Mutating a minibinder against a Streptomyces LamG domain-containing protein

Target sequence: MANEPPDEPASNASATAAAPGPPVVPGPTRWTGLGGLDPAEPWTVSGWVRTTGRTSDQVLLGSKVGALKLQQWGTGKVGFTLYGAADHSFDYTLPLNQWVQLTWVTEPGRTTLYANGERVGTVDASIPLPLRSIGTEKAGLRGDLDEVTTWDEALSPEQVQADYAHDDR

Starting binder, 76 residues: DKGNILLSKDKVVAVLEVLERRMHGYDEVKENLKNVRKEVAALSKDSLTFAEYKKIASKYPKAEAFNEAVKDEALQ

Folding the sequences together gives this model.
Amino acid sequence: MANEPPDEPASNASATAAAPGPPVVPGPTRWTGLGGLDPAEPWTVSGWVRTTGRTSDQVLLGSKVGALKLQQWGTGKVGFTLYGAADHSFDYTLPLNQWVQLTWVTEPGRTTLYANGERVGTVDASIPLPLRSIGTEKAGLRGDLDEVTTWDEALSPEQVQADYAHDDR
Amino acid sequence: DKGNILLSKDKVVAVLEVLERRMHGYDEVKENLKNVRKEVAALSKDSLTFAEYKKIASKYPKAEAFNEAVKDEALQ
Repeated sequence: MANEPPDEPASNASATAAAPGPPVVPGPTRWTGLGGLDPAEPWTVSGWVRTTGRTSDQVLLGSKVGALKLQQWGTGKVGFTLYGAADHSFDYTLPLNQWVQLTWVTEPGRTTLYANGERVGTVDASIPLPLRSIGTEKAGLRGDLDEVTTWDEALSPEQVQADYAHDDR
Repeated sequence: DKGNILLSKDKVVAVLEVLERRMHGYDEVKENLKNVRKEVAALSKDSLTFAEYKKIASKYPKAEAFNEAVKDEALQ
């Protein structure tokens, strides 16, 4: 095969014809109820991000209760926070100037991070989904964000990979 | 200062119930939120100011971090 499309990263979606089909990824969920505290447990959030600088703290999604972090205070790693109680970090530092899909998958008391569809790790903690803002005044995003998606369920590892393969930048 | 903002008691209680339910693995936070909810529910009036809410919450340091969240959600 002589020509690969120049803007298509390696994608498994079209290459799965000989194997069982990819898992069905549920459609995104619109949150209802008591505002940004969301009614659902478990939940999943994914977003495509490209950070262009480092600061002391960068928030992807925030509320007055907690935040999903691109750059956690103190560690500089991807994580999440319950304000007034705990700052959590995964063993993953977001590279600069590269589009990465981050996905947080939660169950009560447990959060798993994926980067570009691959599992990074699990923290035995969770927070209410923080749907009030992208970034915060004091911990704003240095970079670009695209296609933030939420689900009112914990996606399986296979669903996370399928979502990544479908939405690859 | 937003201490004179008026909050519905029932909405405050509902928000605290949601927060309490969501605090998995943070037992002291859950207990503090529960205590605030019980004191608010025991008020003999249908509303309270945010200043009154904060006075109740100040007894429970692990719930106090959520005062602004409770105010914002109760105003929805």

The site on this LamG domain-containing protein combined strand residues, including L82, H88 and R132, with loops carrying G35 to L37, E41, K64, V65, P108 and A125 to P128. The binder met it with helix 1, the following loop and helix 4. All structures and binding effects described here were computed, not measured. Mutations refer to the binder, and each variant was compared with the parent sequence, the best design up to that point.

The first variant was R22F+K62T. R22, in helix 1, had formed salt bridges with target D38 and E41, hydrogen-bonded to the D38 and P39 backbone and lain against P128. K62, in helix 4, had grazed target G84. Predicted binding was weaker, and no reliable pose emerged. A phenyl ring may have been a poor match for this acidic loop.

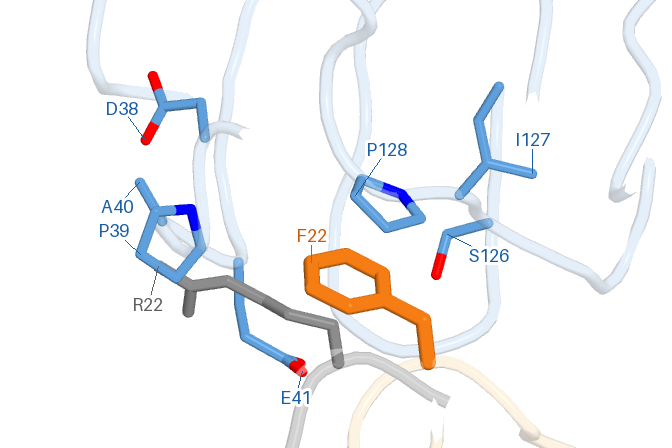
R22F near target D38, P39, E41 and P128, with the old side chain gray, the new one orange and target residues blue. The close-ups each come from a single predicted structure, whose polar contacts are dashed; a bond that most other predictions lack is treated as absent in the text.

R21K+R22Y changed the same arginine and its helix 1 neighbor, which had only brushed target E41. The variant underperformed in silico and could not be placed with confidence. Lysine preserved the charge at 21, so suspicion fell more on the aromatic ring at 22.

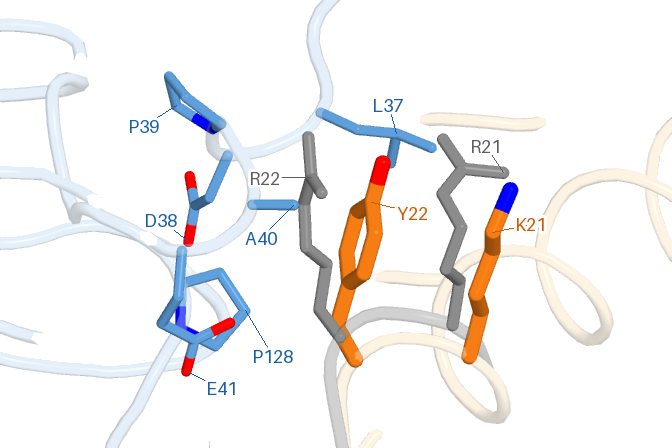
R22Y and R21K beside target L37 to E41 and P128.

M23F+Y26I altered the binder's loop. M23 had rested on target L82 and P128, while Y26 had packed against L82 and A125 and hydrogen-bonded to H88 and the S126 backbone. The predicted loss was large, with no dependable pose. Isoleucine cannot make tyrosine's side-chain hydrogen bonds, and phenylalanine may have fitted less readily than flexible methionine.

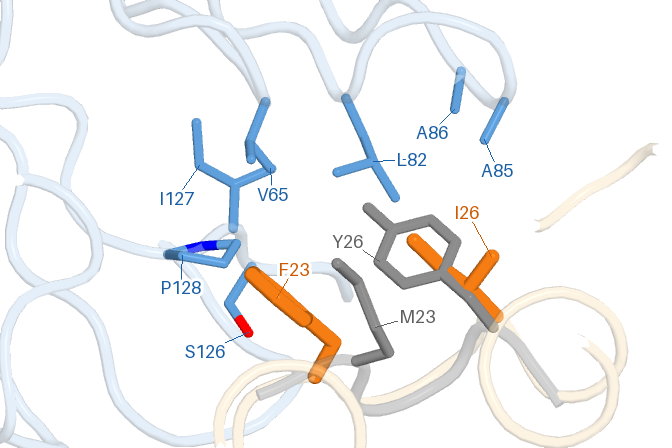
Y26I and M23F, overlaid on the parent's pose, near target V65, L82 and S126 to P128.

R22F+E68D replaced the arginine at the acidic loop and shortened helix 4 residue E68, which had leaned on target K64. The modelled interface deteriorated sharply, leaving the pose uncertain. This was a larger loss than with R22F+K62T, perhaps because aspartate has less reach and suits helices less well than glutamate.

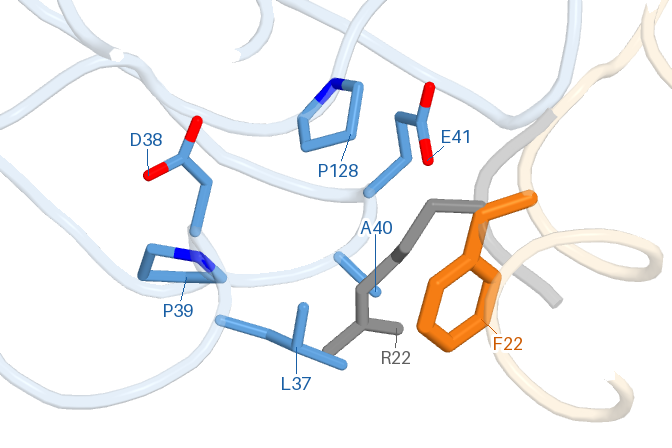
R22F beside target L37 to E41 and P128.

R21L+E68V+E73W removed the light touch of R21 on target E41, the packing of E68 on K64, and a salt bridge from E73, in helix 4, to R132. It was predicted to impair binding, and no convincing complex formed. Losing acids that faced basic target residues was a plausible cause.

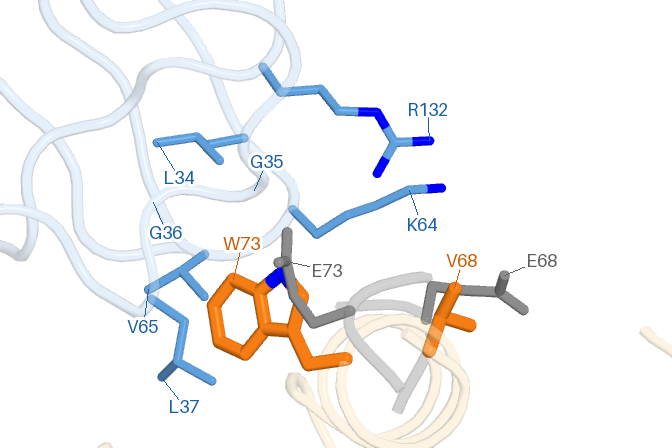
E73W and E68V near target L34 to L37, K64, V65 and R132.

In M23V+H24S, the methionine on target L82 and P128 was exchanged along with H24, which had hydrogen-bonded to E41 and lain against P108 and G109. Predicted binding was much weaker, without a trustworthy pose. Both replacements were smaller and may have left the loop short of the target surface.

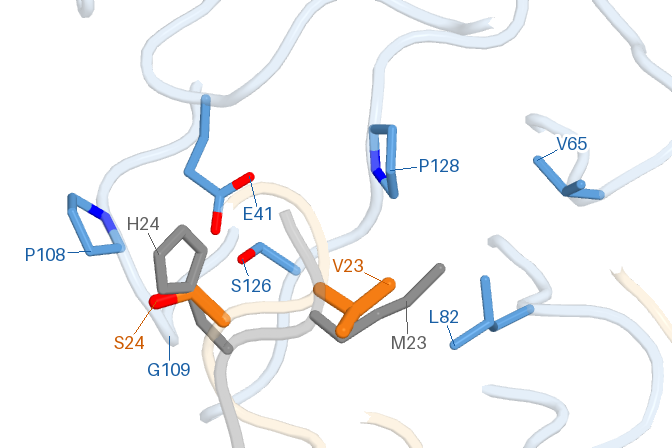
H24S and M23V near target E41, L82, P108, G109 and P128.

R22F+H24L+E73Q changed the binder's partners for target D38, E41 and R132 together. The variant underperformed badly in silico, and its placement was unresolved. None of the new side chains could form a salt bridge, although the cost could not be assigned to any one.

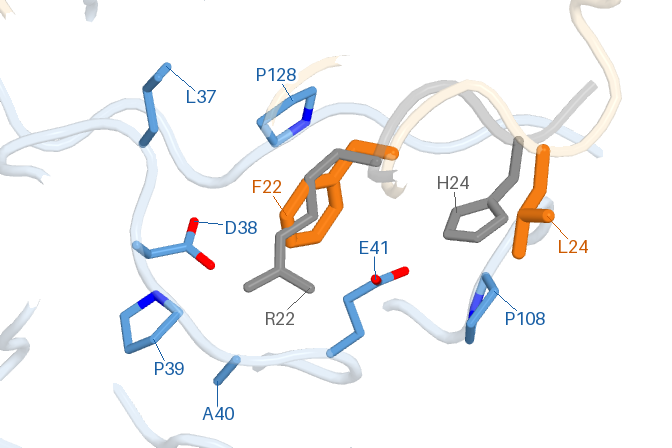
R22F and H24L, overlaid on the parent's pose, near target L37 to E41, P108 and P128.

R21K+A69P involved the arginine at the edge of target E41 and a helix 4 alanine that had sat against K64. A large predicted loss followed, with no credible pose. Proline lacks the backbone NH that a helix needs, so it probably distorted this part of the binder.

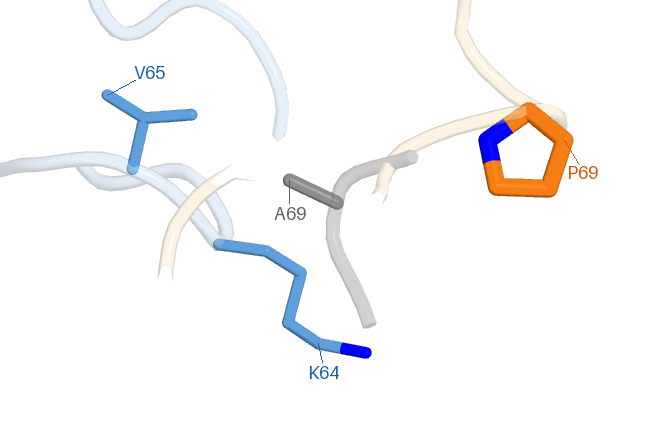
A69P, overlaid on the parent's pose, beside target K64 and V65.

M23R+E73M replaced the methionine on target L82 and P128 and the glutamate paired with R132. It was predicted to impair binding severely and gave no reliable pose. Putting a charge on a hydrophobic patch while removing one from a salt bridge may have hurt at both places.

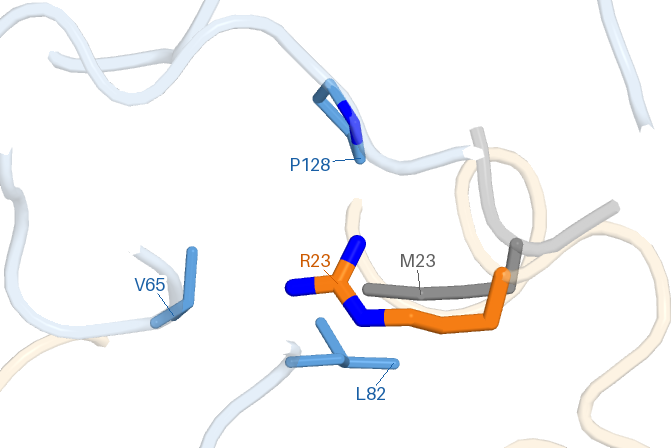
M23R near target V65, L82 and P128.

V18W+F66L changed V18, in helix 1, which had scarcely reached target L37 and D38, and F66, in helix 4, which had packed on V65 and L82. The predicted gain was large, and this became the parent sequence. W18 spread across target L34, L37, P39 and P128, while L66 kept only V65. R22 lost its salt bridges, H24 stopped packing on E41, and E73 now lay against L34 and G35, hydrogen-bonded to the G35 backbone. New hydrophobic burial or a better fit of the smaller leucine could have been responsible, and the two were not separated.

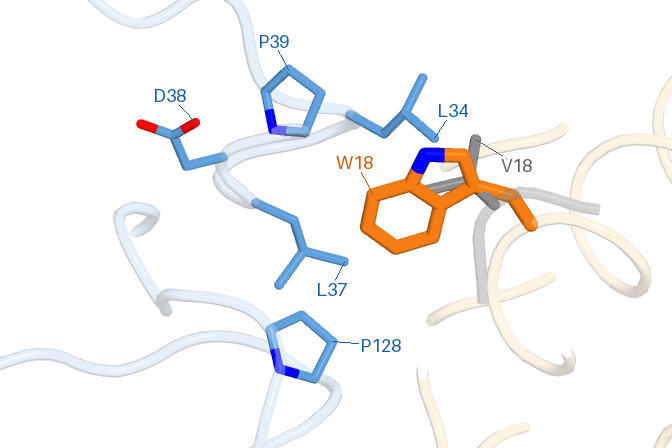
V18W beside target L34, L37, D38, P39 and P128.

Next came G25N+A69W+E73Y. Loop residue G25 had skimmed target D124, A69 had contacted K64, and E73 had rested on L34 and G35. The modelled interface deteriorated greatly, and the binder could not be positioned confidently. The large rings may have crowded helix 4 off the target, or the loop may have needed glycine's flexibility.

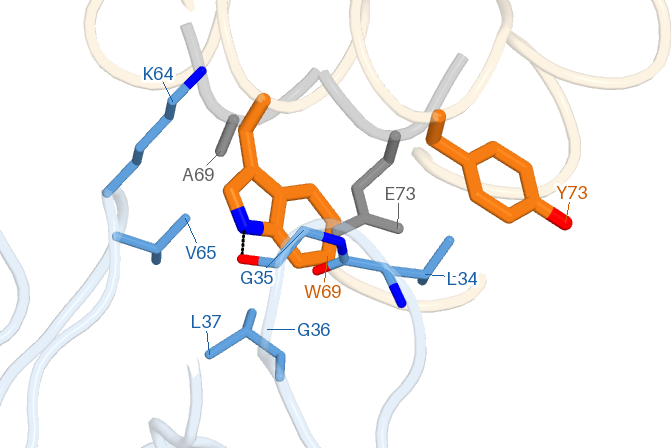
A69W and E73Y near target L34 to L37, K64 and V65.

W18D+E73L took away the tryptophan covering target L34, L37, P39 and P128, and the glutamate bonded to the G35 backbone. Predicted binding was far weaker, with no dependable pose. Both had gripped the same target loop, and changing them together may have released it.

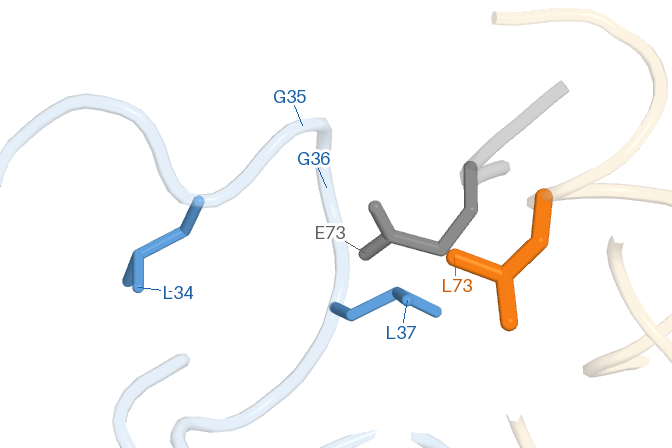
E73L beside target L34 to L37.

K71I+E73L paired that change at the G35 contact with a mutation of helix 4 residue K71, which had no stable target partner. Predicted binding was essentially unchanged, and the parent sequence was retained. The pose shifted: L73 packed on target L34 and L37, while I71 still made no lasting contact. Binder L19 reached P39 and R22 regained its D38 salt bridge, but W18 left P128 and M23 left L82. These gains and losses apparently balanced.

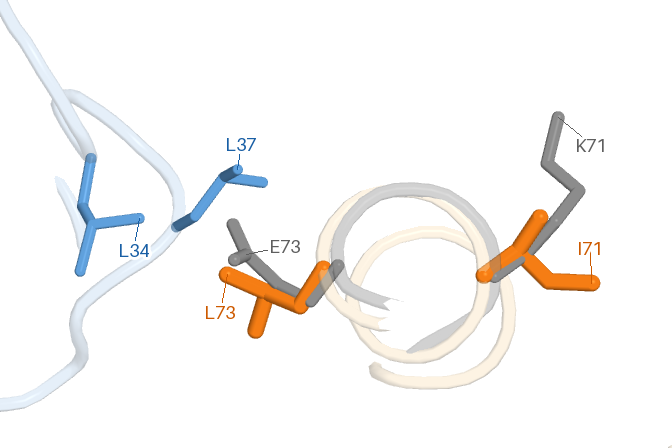
E73L and K71I near target L34 and L37, with the parent overlaid on the new pose.

L19F+E73V changed a helix 1 leucine that had lightly touched target V65, along with the glutamate on L34 and G35. The result was a predicted loss. F19 packed on target P39, V73 met L34 and L37, and R22 paired with D38, but both W18 and M23 came off P128. The new contacts seemingly did not compensate for that and for the missing G35 hydrogen bond.

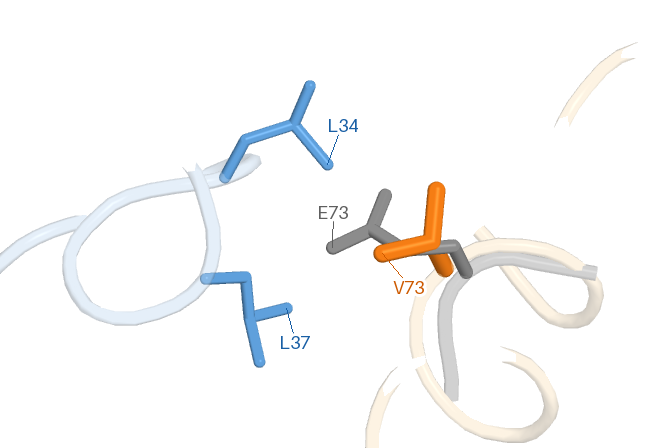
E73V near target L34 and L37, with the parent overlaid on the new pose.

In R22F+D72L, R22 had held only a hydrogen bond to the target P39 backbone, and D72, in helix 4, had formed a salt bridge with K64. The variant underperformed heavily in silico and lacked a convincing pose. Leucine could not pair with the lysine, and an aromatic residue at 22 again accompanied a loss.

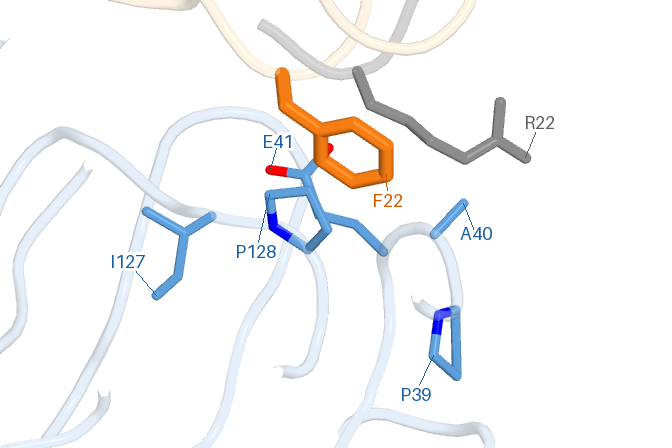
R22F near target P39 to E41, I127 and P128.

G3D+W18D+R22S combined a loop glycine that had no steady target contact, the tryptophan on target L34, L37, P39 and P128, and the arginine bonded to P39. It was predicted to improve binding and became the parent sequence. D3 had no stable partner, D18 packed on target L37, and S22 just reached E41 and P128. Binder L19 settled on L37, Y26 regained its S126 backbone bond, and E73 engaged G36, L37 and R132. M23 lost P128, H24 lost G109 and Y26 lost A125. Smaller side chains on helix 1 may have let the binder reseat. Unlike W18D+E73L, this variant kept E73, though it also differed at 3 and 22.

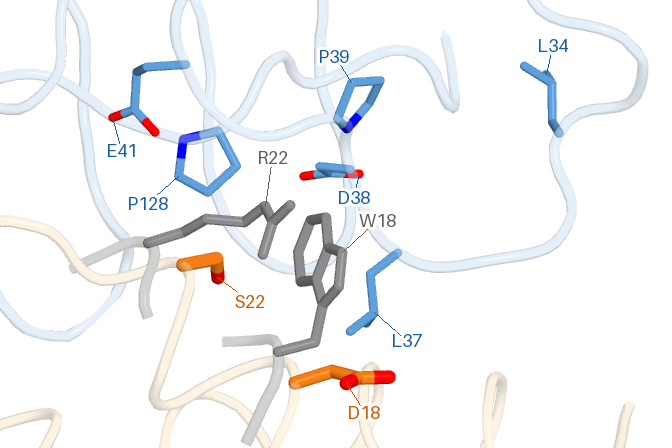
W18D and R22S near target L34, L37 to P39, E41 and P128.

K2E+E17K+E73L reversed charges at K2, in the opening loop, and E17, in helix 1, neither in steady contact with the target. E73 had packed on target G36 and L37, hydrogen-bonded to the G36 backbone and formed a salt bridge with R132. A large predicted loss resulted, with no reliable pose. Leucine could replace neither polar interaction, which probably mattered more without W18, although the charge reversals may have contributed.

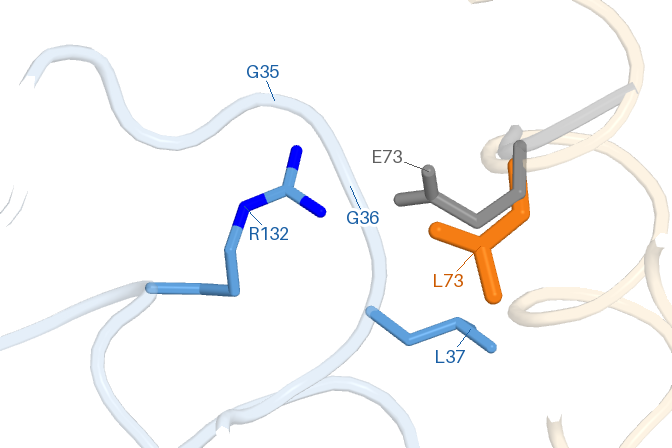
E73L, overlaid on the parent's pose, near target G35 to L37 and R132.

The best design overall came from G3D+W18D+R22S and differed from the start by G3D+V18D+R22S+F66L. Its predicted binding was much stronger than the starting binder's, and its interface was modelled with confidence.

Final binder: DKDNILLSKDKVVAVLEDLERSMHGYDEVKENLKNVRKEVAALSKDSLTFAEYKKIASKYPKAEALNEAVKDEALQ

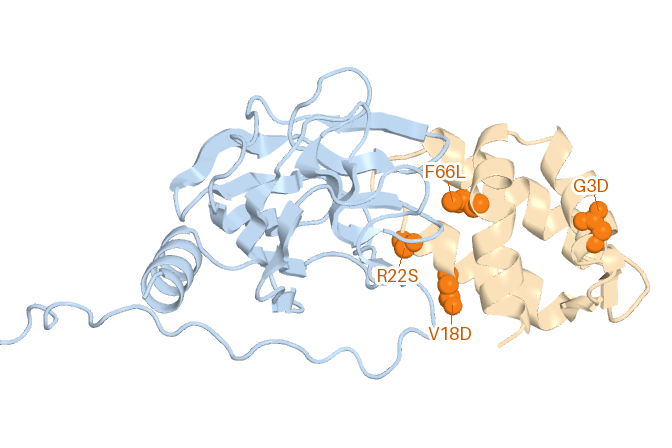
The final complex, with the target pale blue, the binder pale orange and side chains that differ from the start as orange spheres.

The predictions favored a binder loop with flexible, hydrophobic M23 on target L82, H24 against P108, and Y26 both packing on L82 and hydrogen-bonding to H88 and the S126 backbone. On helix 4, they favored leucine at 66 against target V65, E68 and small A69 against K64, and acids at 72 and 73 to pair with K64 and R132. Leucine at 73 was tolerated only in a variant that kept W18 and shifted its pose. On helix 1, positions 18 and 19 covered target L37, but neither tryptophan at 18 nor arginine at 22 was required: aspartate and serine served when E73 was present.

Predicted losses argued against aromatic residues at 22, proline or tryptophan at 69, rings at 73, and replacing M23, H24, Y26 or D72. Because every variant carried several mutations, these preferences were inferred from combinations.